User: The target is the cold shock-like protein of Aquifex aeolicus: MSFRGTVKWFSKDKGYGFITREDTNADVFVHFTDIQMEGFKTLQKGQKVEFDVVEDTKGPRAKNVRVLGE

The starting nanobody, numbered sequentially, is: EVQLLESGGGEVQPGGSLRLSCAASGFTFSESLMSWYRQAPGKQREWVSIIGDDGRTAYAESVKGRFTISRDNAKNTLYLQMSSLRAEDTAVYYCARLVVDSGYGSAVIDEYWGQGTLVTVKP

The predicted pose of the binder on its target:
Amino acid sequence: MSFRGTVKWFSKDKGYGFITREDTNADVFVHFTDIQMEGFKTLQKGQKVEFDVVEDTKGPRAKNVRVLGE
Amino acid sequence: EVQLLESGGGEVQPGGSLRLSCAASGFTFSESLMSWYRQAPGKQREWVSIIGDDGRTAYAESVKGRFTISRDNAKNTLYLQMSSLRAEDTAVYYCARLVVDSGYGSAVIDEYWGQGTLVTVKP
């Protein structure tokens, strides 16, 4: 089941950031390799996204991240 | 030679506050991704909060709104301001330096940990 959230911040220089889940308000880590888009994989603060969450010993991580509205 | 030393733990009543510190050496602190983790007795270690070199932050659901992570790059020190403490916050708290792979596969390659500082919230 996929989740929705809003990009809290993303560093294109470092290739990672955080998404705030709309259902729990939890912050979830995202790495650029898990963003599903053509070309340069990046996110911007405020973008609405859909994603899966995987629990890891280092915290929750977003997978299969898609920007909504495209 | 990475060294991380947590301090500031102790006993507190429910609803109380504590400020944890982590003194860092052996690496360029101002360029590092820093994090707090905690481990309650008999539980697995869990992520608490993270702060980037640019000061941007993120929090686990269980602490959001109650804990504030911060850093002082001039003093090479990471902080965790804890408030509205609850019995379930009782744990050993660990300072961590995280390294994120920009190339292949894993989002976090290396972890460096302190020895921890105990926070006990009385029942």

Advisor: All structures and binding outcomes here are computed predictions, not measurements.

User: What does Thr57Asn + Tyr59Lys do to the nanobody?

Advisor: It probably weakens predicted binding. Asn57 keeps threonine's backbone hydrogen bonds to target Lys8 and Trp9. Lys59 still bonds to target Asp27 but loses tyrosine's backbone-to-backbone pairing with it, which may loosen that edge.

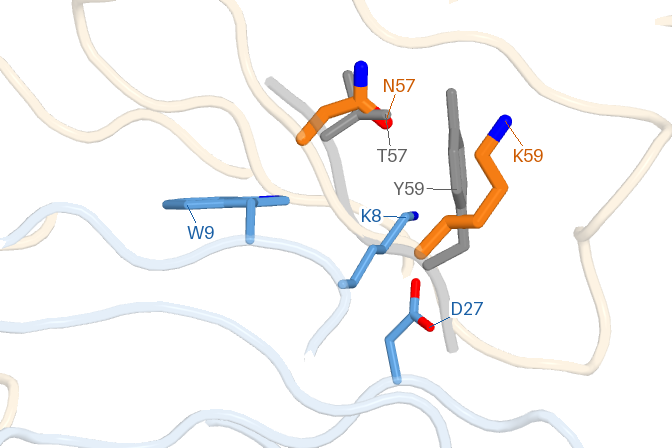
Thr57Asn + Tyr59Lys with target Lys8, Trp9 and Asp27, showing old side chains gray, new ones orange and target residues blue. The close-ups each come from a single predicted structure, whose polar contacts are dashed; the text goes by what most predictions agree on, which may be fewer bonds.

User: And Ser102Asn + Glu111Asp, in CDR3?

Advisor: Predicted binding is about level, so the parent sequence stays. Position 102 remains peripheral. The shorter Asp111 still lies against target Lys58 and adds a salt bridge, without evident net benefit.

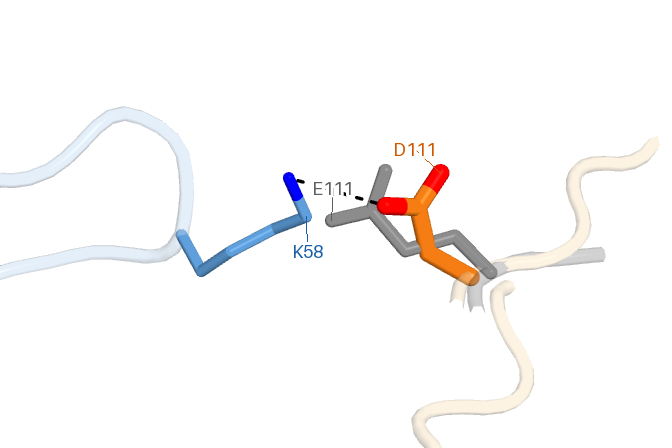
Glu111Asp beside target Lys58.

User: What about Arg56Ser + Val100Ile + Gly103Ala?

Advisor: This is probably a poorer predicted binder. Ser56 retains contact with target Trp9, and Ile100 reaches target Phe29 as well as Tyr16. However, position 103 no longer grazes target Thr33, and binder Tyr59 loses its backbone pairing, a possible cost.

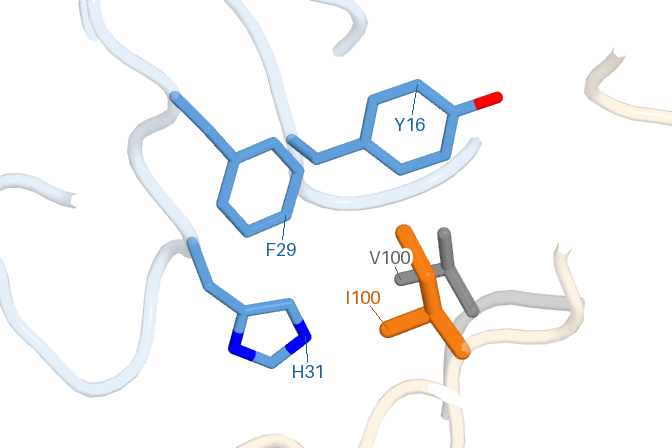
Val100Ile with target Tyr16, Phe29 and His31.

User: How does Val100Phe + Asp101Thr fare?

Advisor: It comes out far behind in the prediction, with no reliable binding mode. In the parent sequence, Val100 rests on target Tyr16 and Asp101 makes a backbone hydrogen bond to target His31. Phenylalanine may be too bulky here, though either mutation could be responsible.

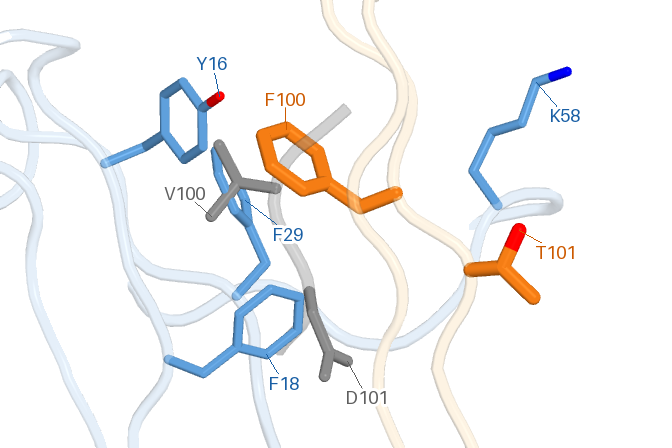
Val100Phe + Asp101Thr with target Tyr16, Phe18, Phe29 and Lys58, the old binder overlaid on the new pose.

User: And Thr57Arg + Ala107His?

Advisor: The pair is probably damaging in the prediction. Arg57 preserves the backbone bonds to target Lys8 and Trp9. Alanine at 107 nestles against target Phe29 and His31, whereas histidine only brushes target Arg61, suggesting that a ring fits poorly.

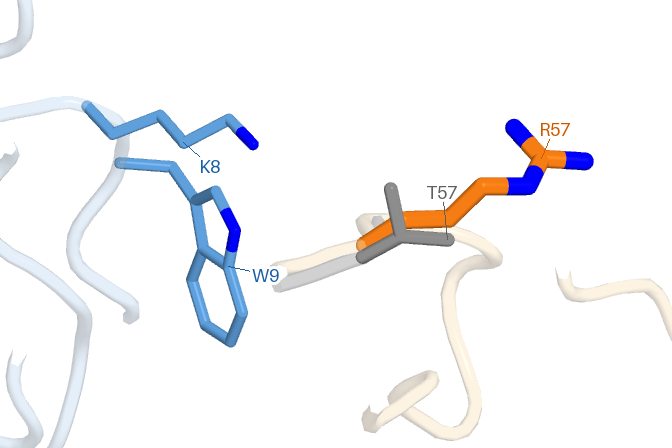
Thr57Arg beside target Lys8 and Trp9.

User: What happens with Arg56Asp + Val100Ile + Ala107Gly?

Advisor: It is predicted to be tolerated, without displacing the parent sequence. Asp56 stays on target Trp9. Gly107 gives up alanine's packing against target Phe29 and His31, but binder Ile100 and Ser106 reach those respective rings, perhaps compensating.

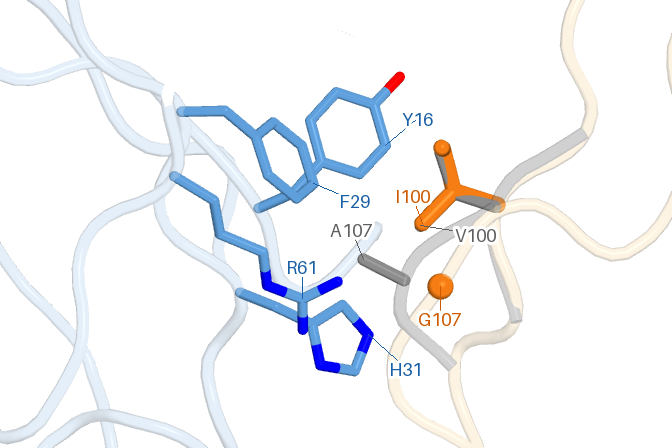
Val100Ile + Ala107Gly with target Tyr16, Phe29, His31 and Arg61.

User: What about Asp101Arg + Ser106Glu?

Advisor: This mutant is a better predicted binder and becomes the parent sequence. Position 101 loses its backbone bond to target His31, and Glu106 merely skims target Thr33. The benefit may be indirect, through a resettled CDR3: Val100 now meets target Phe29, and Ala107 gains a backbone hydrogen bond to target Arg61.

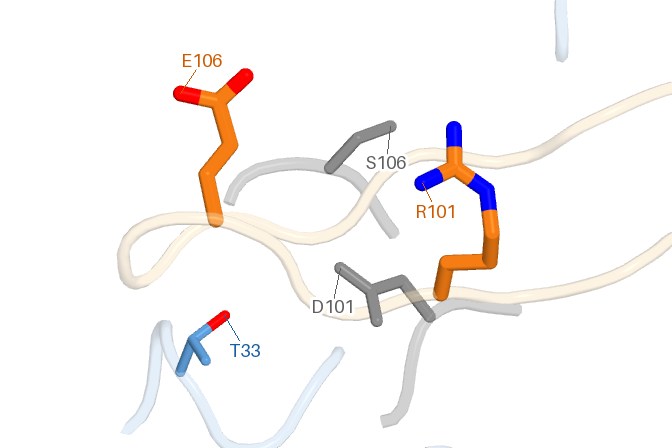
Asp101Arg + Ser106Glu with target Thr33, the old binder overlaid on the new pose.

User: And Ser32Thr + Arg56Asp + Ile109Ala?

Advisor: These mutations are predicted to weaken binding greatly, leaving no dependable docking. Binder Ser32 has no stable contact to lose, and Asp56 is tolerated in the earlier combination. Suspicion therefore falls on trimming Ile109, which lies against target Phe29 and Lys58, though no mutant isolates it.

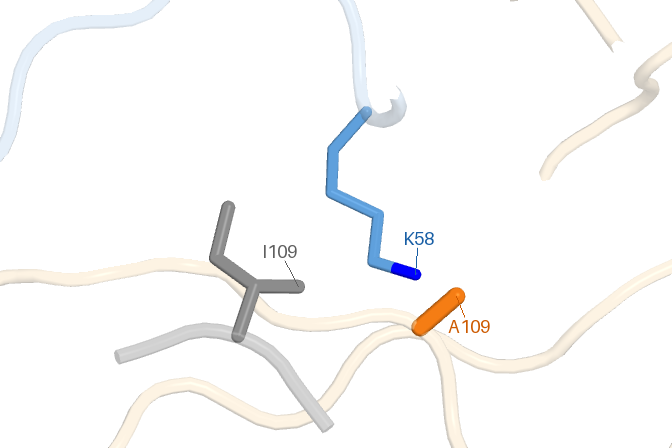
Ile109Ala with target Lys58, the old binder overlaid on the new pose.

User: How does Gly52Asn + Val100Ile do?

Advisor: It comes out slightly behind in the prediction. Unlike glycine, Asn52 in CDR2 reaches target Trp9 and Tyr16, while Ile100 keeps valine's partners. Losses elsewhere may outweigh this: binder Trp47 leaves target Pro60, and binder Tyr59 loses its backbone pairing.

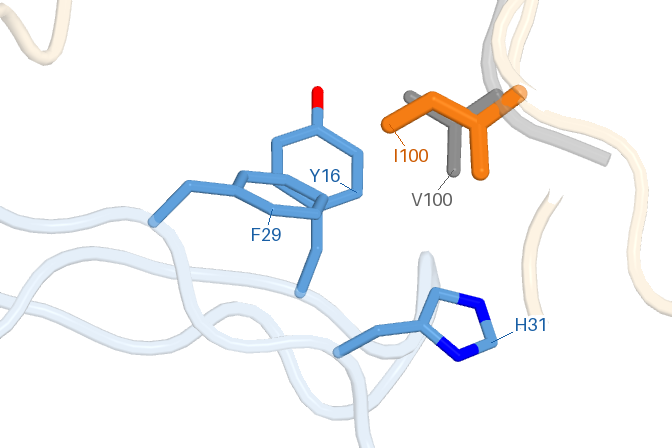
Val100Ile beside target Tyr16, Phe29 and His31.

User: And Val100Ile + Tyr104Gly?

Advisor: Predicted binding is essentially unchanged, and neither mutation is adopted. Ile100 covers the same target rings as valine, and neither residue at 104 makes lasting contact. Binder Ile109 gains a backbone bond to target Lys58, while binder Trp47 loses target Pro60.

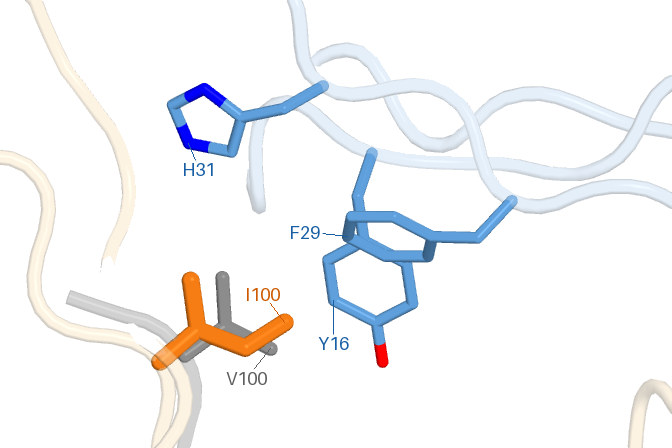
Val100Ile among target Tyr16, Phe29 and His31.

User: What about Gly52Asn + Arg56Ser + Val100Ile?

Advisor: The combination is predicted to strengthen binding and becomes the parent sequence. Asn52 lies against target Trp9 and Tyr16 and hydrogen-bonds to the latter. Ser56 and Ile100 keep their aromatic partners, although binder Tyr59 loses its backbone pairing and Ile109 leaves target Phe29.

Only Arg56Ser separates this from Gly52Asn + Val100Ile, so serine helps in this setting. Since the earlier Ser56 mutant, with glycine at 52, probably falls behind, the smaller side chain may work by letting Asn52 settle.

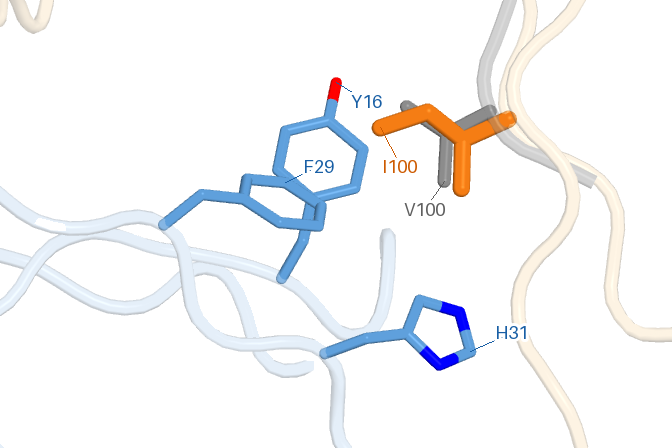
Val100Ile with target Tyr16, Phe29 and His31.

User: How does Glu31Tyr + Ser56Asp + Ala58Asn fare?

Advisor: It is a far poorer predicted binder, with no trustworthy placement on the target. Binder Ala58 normally tucks against target Phe18 and Asp27, where a larger, polar asparagine may not fit. The mutations at 31 and 56, near target Lys14 and Trp9 respectively, could also contribute.

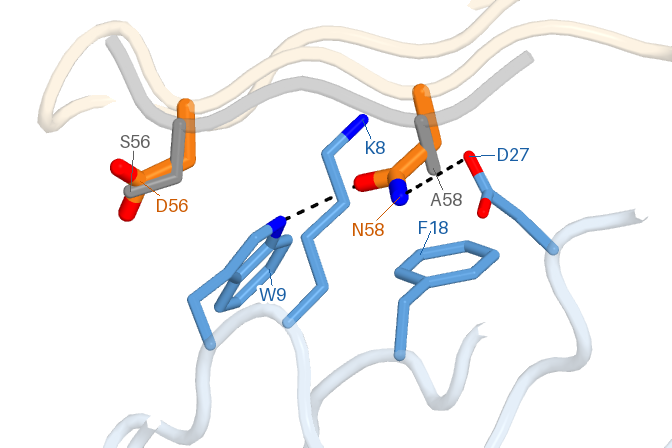
Ser56Asp + Ala58Asn with target Lys8, Trp9, Phe18 and Asp27.

User: And Glu31Tyr + Ala58Gly + Ser102Asn?

Advisor: This set is predicted to be damaging. Tyr31 gains a backbone bond to target Lys14, binder Tyr59 recovers its pairing, and Asn102 stays peripheral. But Gly58 hardly reaches target Phe18 and Asp27, so losing alanine's methyl group is a plausible cause.

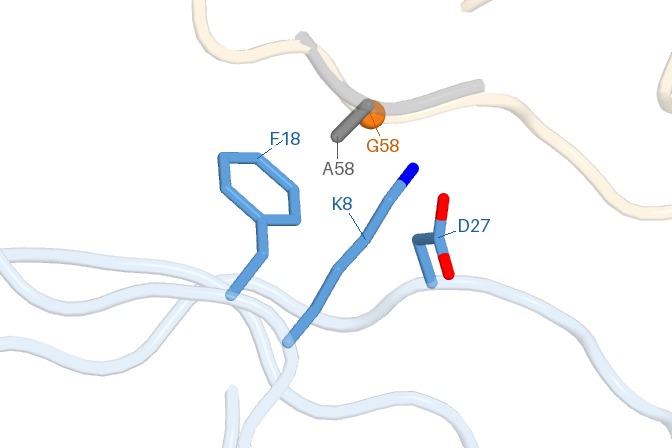
Ala58Gly with target Lys8, Phe18 and Asp27.

User: What does Asn52Gly + Ile100Val + Glu106Asp do?

Advisor: It falls far behind in the prediction. Gly52 surrenders the contacts with target Trp9 and Tyr16, while Val100 keeps isoleucine's partners. Asp106 forms a salt bridge with target Lys63 but approaches the like-charged target Asp34, and binder Ile109 leaves target Lys58. Both lost packing and repulsion may matter.

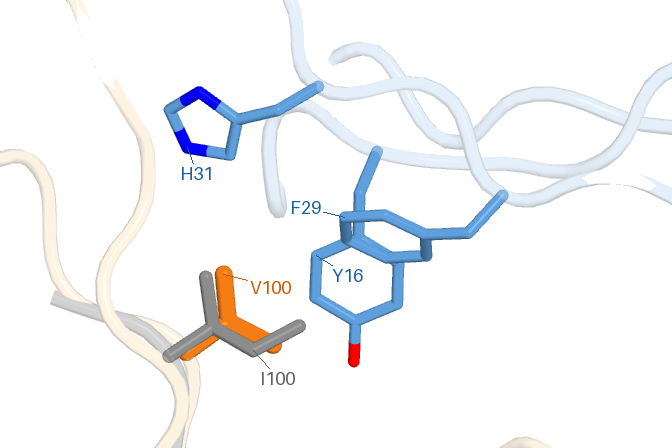
Ile100Val with target Tyr16, Phe29 and His31.

User: And Tyr104Gly + Asp110His?

Advisor: The pair is predicted to be advantageous and is carried forward. Neither CDR3 position holds a steady target contact before or after, so the contacts do not explain the gain.

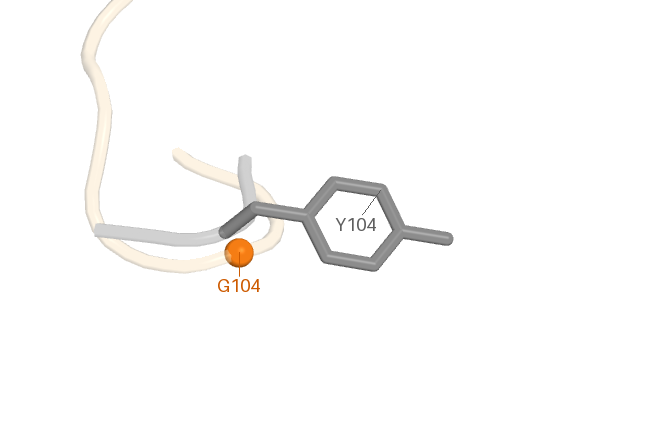
Tyr104Gly, with no target residue close enough to draw.

User: Which design is best overall?

Advisor: The one carrying Gly52Asn + Arg56Ser + Val100Ile + Asp101Arg + Tyr104Gly + Ser106Glu + Asp110His, a far better predicted binder than the start: EVQLLESGGGEVQPGGSLRLSCAASGFTFSESLMSWYRQAPGKQREWVSIINDDGSTAYAESVKGRFTISRDNAKNTLYLQMSSLRAEDTAVYYCARLVIRSGGGEAVIHEYWGQGTLVTVKP

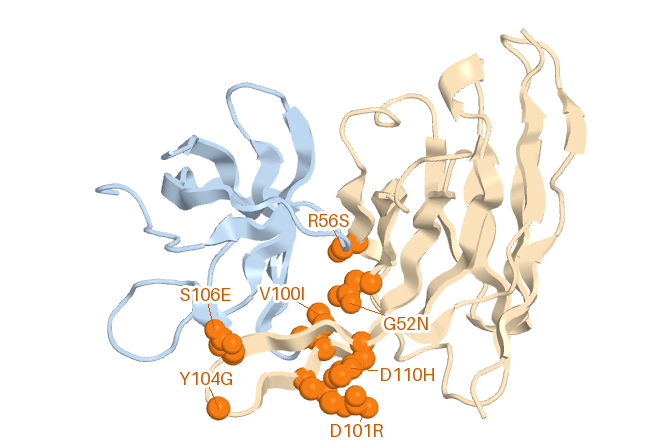
The final complex, target pale blue and binder pale orange, with side chains that differ from the start as orange spheres.

User: What does this target want from a binder?

Advisor: The predictions favor closely fitted cover for its aromatic strands: Asn52 with Ser56 at target Trp9, Leu33 and an aliphatic residue at 100 on target Tyr16, and Trp47, Ile50 and Ala58 on target Phe18. Binder Tyr37, Ile109 and an acidic residue at 111 surround target Lys58. Backbone bonds at binder 57, 59 and 107 secure the edges, alongside salt bridges from Asp53 to target Lys14 and Lys64 to target Asp27.

In CDR3, they also favor Arg101 with Glu106, and Gly104 with His110, despite little direct contact. They argue against rings at 100 or 107, shortening Ile109, replacing Ala58 with glycine or asparagine, and removing Asn52 once Ser56 is present, though each warning rests on combined mutations.